The binder covers a patch of short helices and loops on the Nex18 symbiotically induced protein from Chitinophagaceae, where several aspartates lie beside alanines and larger hydrophobic residues.

Target sequence: MYLIPAKGNLVEVAQANPDFSYLVAAVLRASTGATNIAGVLTSAGPFTLFAPTNSAFIDAGFATIDDINAADPDVLAAILTYHVVAGRVFSSDLTNDATPATANGQTVTIGISGSGATVKGMANATASNITAANIMARNGVVHVIDKVLLPQ

Starting 70-residue minibinder: DEKKKLRKFAERFIRYIKRGGSIEKFYEALKNFSPRVRRVFESIFRRYGSNPEKLLRVFRINARLLLIIL

Folding the sequences together gives this model.
Amino acid sequence: MYLIPAKGNLVEVAQANPDFSYLVAAVLRASTGATNIAGVLTSAGPFTLFAPTNSAFIDAGFATIDDINAADPDVLAAILTYHVVAGRVFSSDLTNDATPATANGQTVTIGISGSGATVKGMANATASNITAANIMARNGVVHVIDKVLLPQ
Amino acid sequence: DEKKKLRKFAERFIRYIKRGGSIEKFYEALKNFSPRVRRVFESIFRRYGSNPEKLLRVFRINARLLLIIL
């Protein structure tokens, strides 16, 4: 009798959801450059991933998967590592105005209000909403966001 | 600064290539940019330099991304 795995790693969690197909494409494209992002996200971690939806990527200017595949892998890696925070950071751990450091080295800004939780990149005009939180992976946690986080 | 230089470079590059110009004119200008910016455009020129339509599409995407993250 085999034990059924409880959950996949961060990449497998993203691959299982069709609303992350742009994110998966971006991870694979970025991993063809100097930084093996897919390898990092499948490693022991743990990590917290702020996962943008397909509509978030489209709003950021990636109208199609072909646009993601045309992006420079290392520029894309700089953007993707801005979505990764070390450790398991659950939504209950988030505090208003916190500025956690990302794997990119720059910080994002957390917003907590009566209307919900947000995360804002340094180059974003407005904060990204966390639309679903605490999606568990074997090596971390995923929070779904509605805007791609942009570093400075 | 580099963002301002990049905006001017992109405008001139797009106009020149649309008129049938060649990428060779622009290699010297790349020396005025940081290693990251220079490497991105050198790769694009090398890979797409013989296909003006695809060159411009790929150039526009990457110039926009660089302007965001610089």

The binder meets this surface through helices 3 and 4. All complexes described here are computed models, and the binding outcomes are predictions drawn from them rather than measurements. Each mutant is made from, and compared with, the working design, the best sequence up to that point.

## I61F

The predicted effect of I61F, in helix 4, is negative. The original isoleucine rests against target D67, whereas the phenylalanine mutant cannot be placed on the target with confidence. The aromatic ring may be too bulky for this spot.

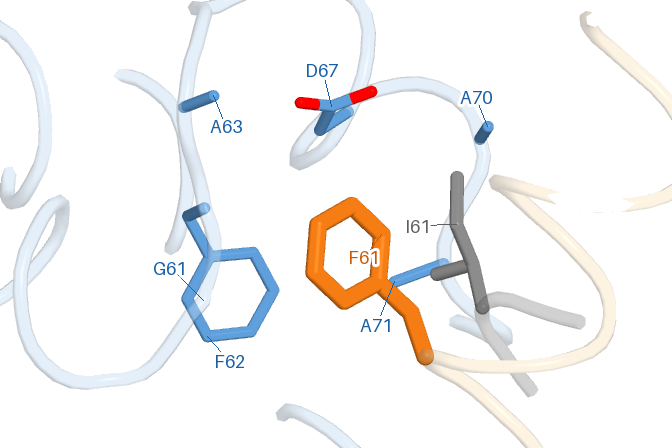
I61F near target F62, D67, A70 and A71, with the old side chain gray, the new one orange and target residues blue. Each close-up shows one of several predicted models, with close polar atoms joined by dashes; some don't hold up in repeat predictions, and the text doesn't count them.

## I61V

I61V also underperforms in silico. Valine trims one carbon from the side chain that meets target D67, and no reliable binding mode emerges. Since larger and smaller replacements both fare worse, the site seems to suit the shape of isoleucine, which stays.

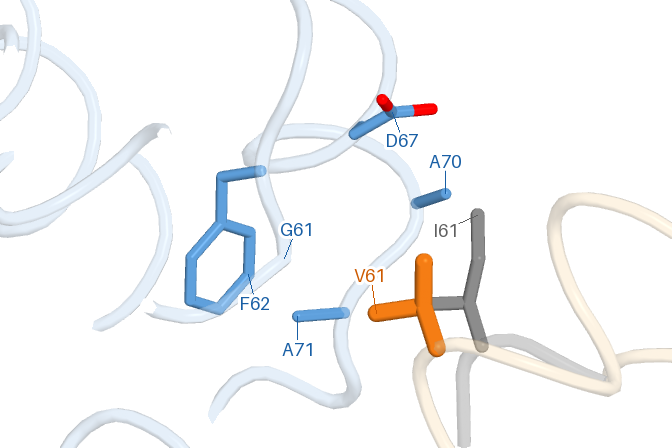
I61V beside target F62, D67, A70 and A71.

## V40L

In helix 3, V40L has a negative predicted effect. Valine lies against target D72, and the longer leucine may fit there less easily, although the mutant's position is too uncertain to show a clash.

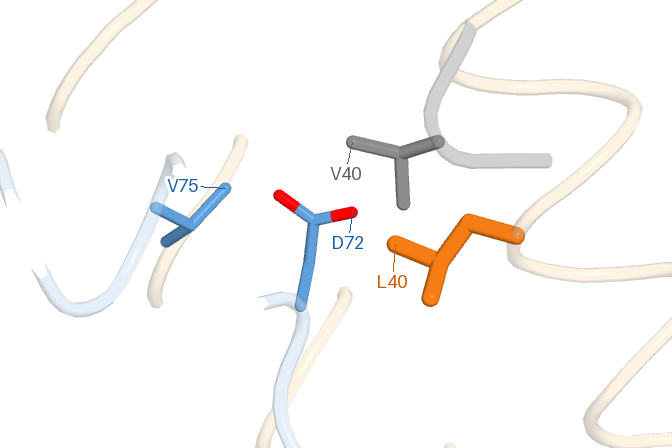
V40L with target D72 and V75.

## R64Y

The helix 4 mutant R64Y underperforms the working design in silico. Arginine hydrogen-bonds to the backbone of target A60, in a helix, while tyrosine yields no dependable complex. Its rigid ring plausibly cannot reproduce the flexible reach of arginine.

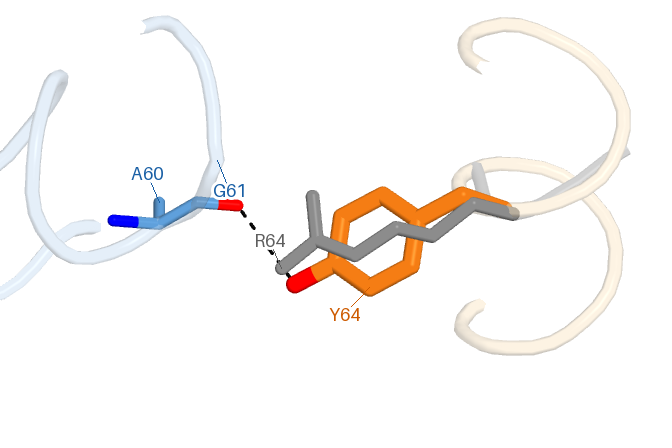
R64Y next to target A60 and G61.

## V58A

The predicted effect of V58A, in helix 4, is strongly positive. Valine presses against target A70, whereas alanine only grazes it, and binder L66 loses its contact with target V75. Added contacts therefore do not explain the gain; the smaller side chain may let the helix settle more comfortably. V58A is carried into the working design.

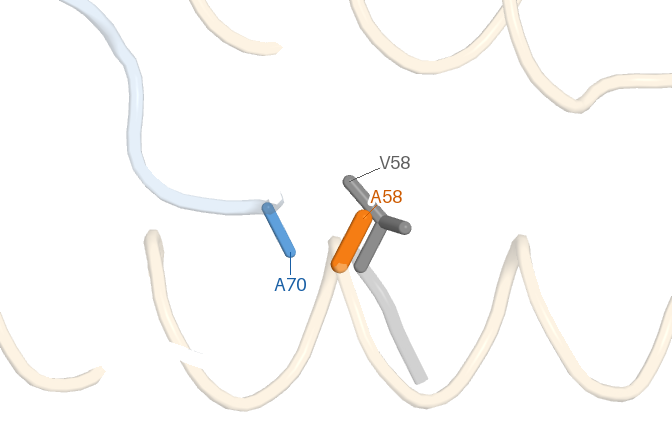
V58A opposite target A70.

## V40D

V40D underperforms the new working design by a wide margin in silico. It puts a carboxylate where valine meets target D72, and the binder no longer has a well-defined placement. Repulsion from that aspartate is a reasonable inference, though charge cannot explain the earlier leucine result.

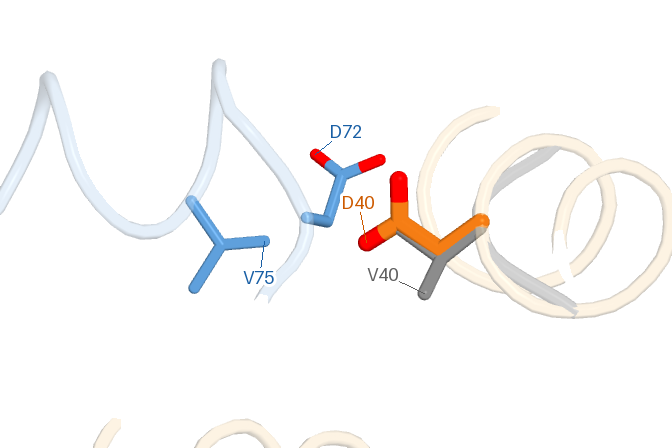
V40D, overlaid on the earlier design's pose, with target D72 and V75.

## I69D

Near the end of helix 4, I69D has a strongly negative predicted effect. Isoleucine nestles against target V75 and P151, but aspartate merely brushes target P151 and Q152. A short, charged side chain probably favors water over this nonpolar surface.

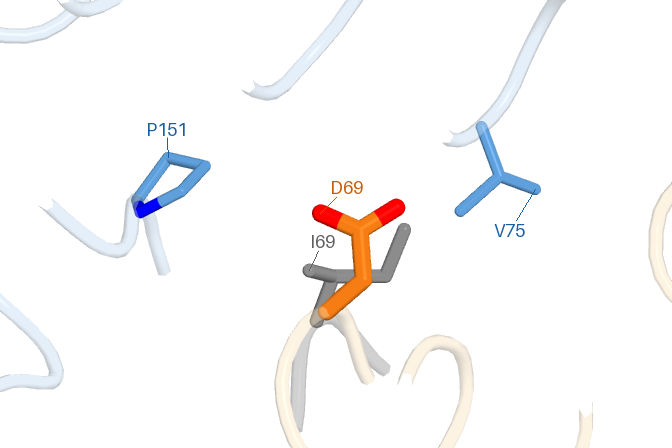
I69D alongside target V75 and P151.

## R64L

In silico, R64L falls far short of the working design. Leucine cannot form the hydrogen bond to the target A60 backbone and only skims A60 and neighboring G61. New packing of binder R57 on target A70 and binder N62 on target D72 does not compensate. Together with R64Y, this suggests that the long hydrogen-bond donor matters.

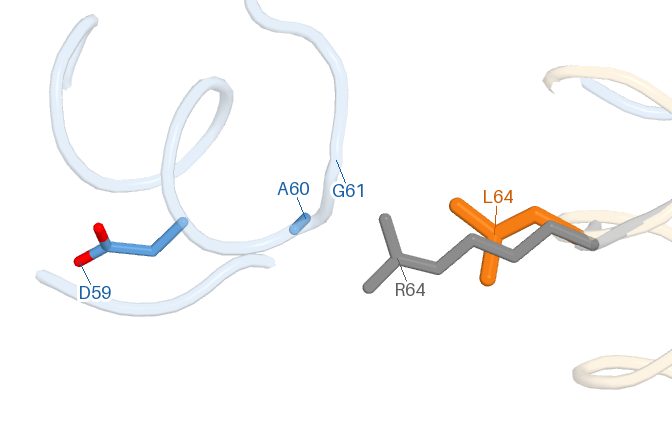
R64L near target D59, A60 and G61.

## V40R

For V40R, the predicted effect is strongly negative. Arginine could in principle pair with target D72, which valine contacts, yet the model finds no convincing arrangement. With leucine, aspartate and arginine all disfavored, the position appears to need a compact, nonpolar side chain.

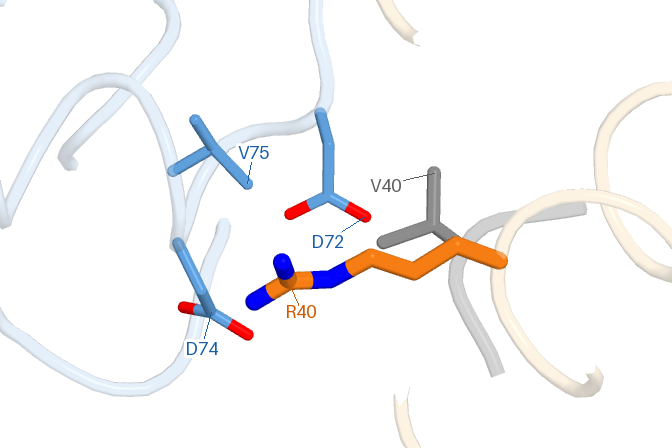
V40R with target D72, D74 and V75.

## A58G

A58G underperforms markedly in silico. Glycine, like alanine, makes only marginal contact with target A70, and binder R57 gains packing on that same residue, so the contacts do not account for the loss. Glycine's flexibility may destabilize helix 4, leaving alanine as the better balance of small size and helical preference.

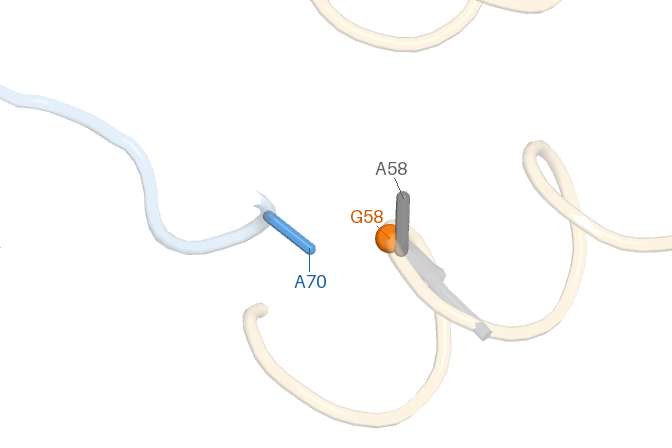
A58G opposite target A70.

## L65F

The predicted effect of L65F, in helix 4, is neutral. Leucine contacts target F62 and V75; phenylalanine keeps the former and trades the latter for target I79 and L150, while binder L66 regains target V75. This hydrophobic patch seems to accept either large side chain, and the working design retains leucine.

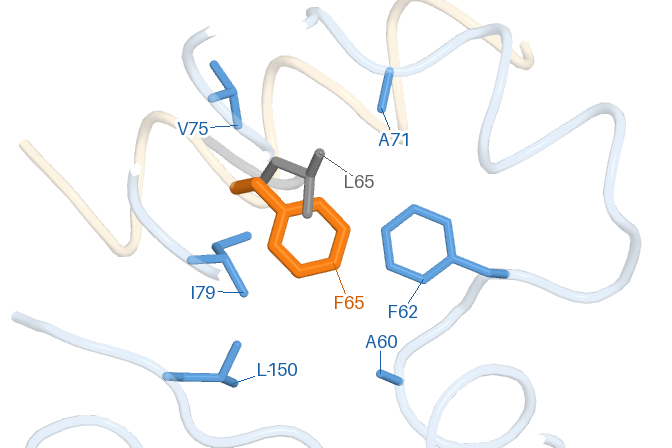
L65F among target F62, V75, I79 and L150.

## I69M

I69M outperforms the working design in silico. Methionine preserves the contacts with target V75 and P151 and also reaches target I79, while binder R57 gains packing on target A70. The longer, unbranched side chain probably follows this nonpolar surface more closely. I69M joins V58A in the working design.

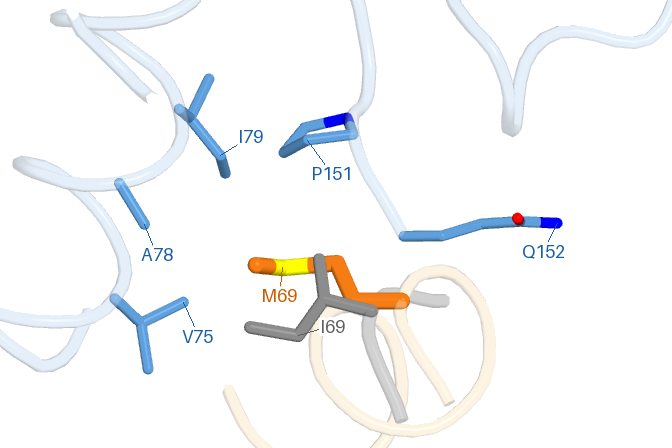
I69M beside target V75, I79 and P151.

## K4M

K4M, in helix 1, leaves predicted binding essentially unchanged. Neither lysine nor methionine makes a persistent contact with the target, consistent with a position outside the interface. The mutation is not retained.

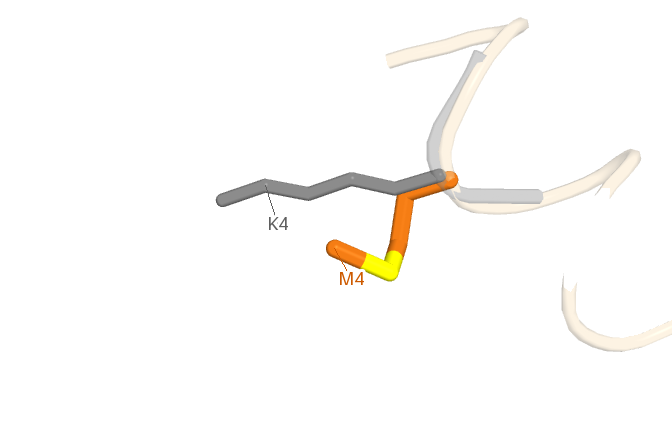
K4M, with no target residue close enough to be drawn.

## R57F

The helix 4 mutation R57F has a large negative predicted effect. Arginine forms a salt bridge with target D67 and lies along target D66 and A70. The phenylalanine mutant has no trustworthy bound orientation, plausibly because an uncharged ring cannot complement this acidic stretch.

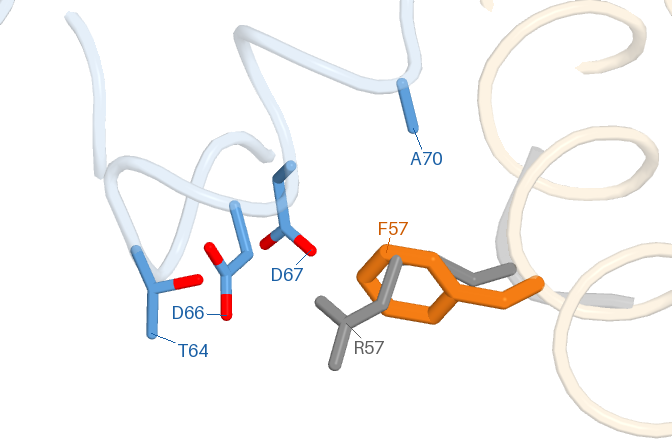
R57F near target T64, D66, D67 and A70.

## M69Q

Relative to the working design, M69Q underperforms in silico. Methionine's packing against target V75, I79 and P151 gives way to glancing contacts with these residues and target Q152. Glutamine is similar in length, so its polar amide is the likely drawback.

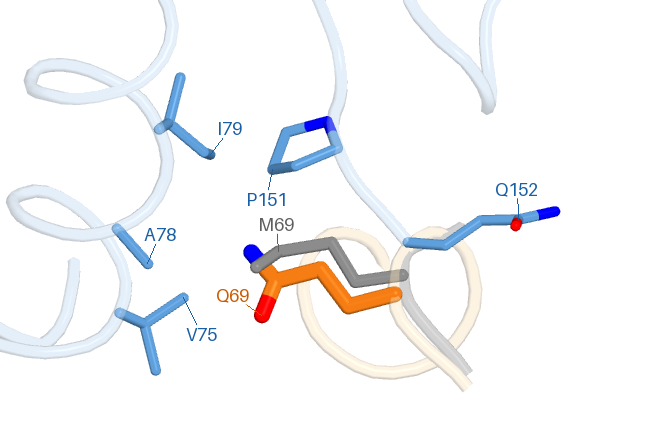
M69Q with target V75, I79, P151 and Q152.

## M69V

The predicted effect of M69V is negative as well. Valine keeps target V75 and I79 but loses P151. Elsewhere, binder R47 gains a hydrogen bond to the backbone of target N69, and binder R57 shifts its packing from target A70 to D67. Reach appears to matter alongside hydrophobicity, and methionine stays.

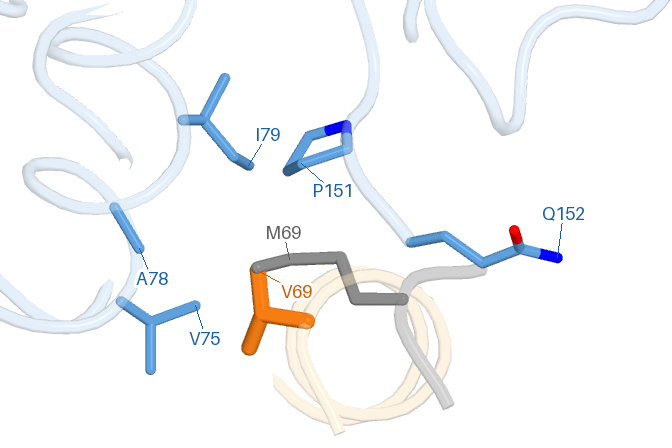
M69V alongside target V75, I79 and P151.

## L65A

L65A underperforms severely in silico. In the working design, leucine sits against target F62, V75 and I79; with alanine, the binder's placement becomes uncertain. Given that phenylalanine is tolerated, a methyl group is probably too small to cover this patch.

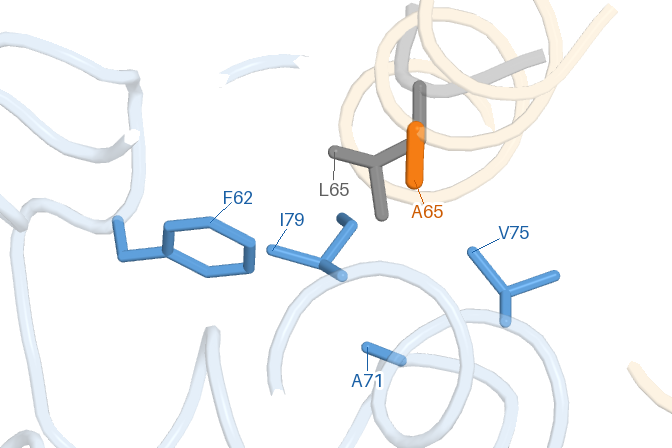
L65A among target F62, A71, V75 and I79.

## The resulting design

The best design overall is V58A+I69M. It far outperforms the starting sequence in silico, and its interface is predicted with confidence.

Final sequence: DEKKKLRKFAERFIRYIKRGGSIEKFYEALKNFSPRVRRVFESIFRRYGSNPEKLLRAFRINARLLLIML

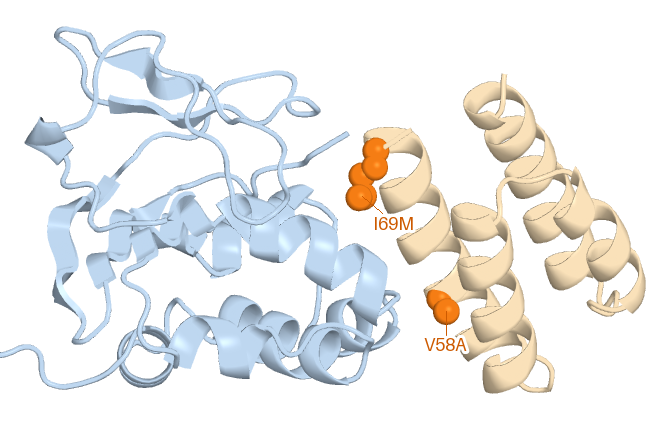
The final complex, with the target pale blue, the binder pale orange and the side chains changed by V58A+I69M as orange spheres.

The predictions favor a binder whose helix 4 lays large hydrophobic side chains across the target's nonpolar patch. Binder position 65 takes leucine or phenylalanine against target F62 and I79, and position 69 does best with methionine spanning target V75, I79 and P151. Size preferences are narrow elsewhere: alanine at binder position 58, isoleucine at 61 against target D67 and A71, and valine at 40 against target D72.

Among polar contacts, the models favor keeping binder R57 for its salt bridge to target D67 and binder R64 for its hydrogen bond to the target A60 backbone. Binder R39 pairs with target D72 and D74, binder N62 hydrogen-bonds to the backbone of target A70 and D72, and binder I68 covers target L150, though no mutant tests these positions. On the binder, the predictions argue against polar residues at 69, charge or added bulk at 40, glycine or valine at 58, alanine at 65, and hydrophobic or aromatic replacements for R57 and R64.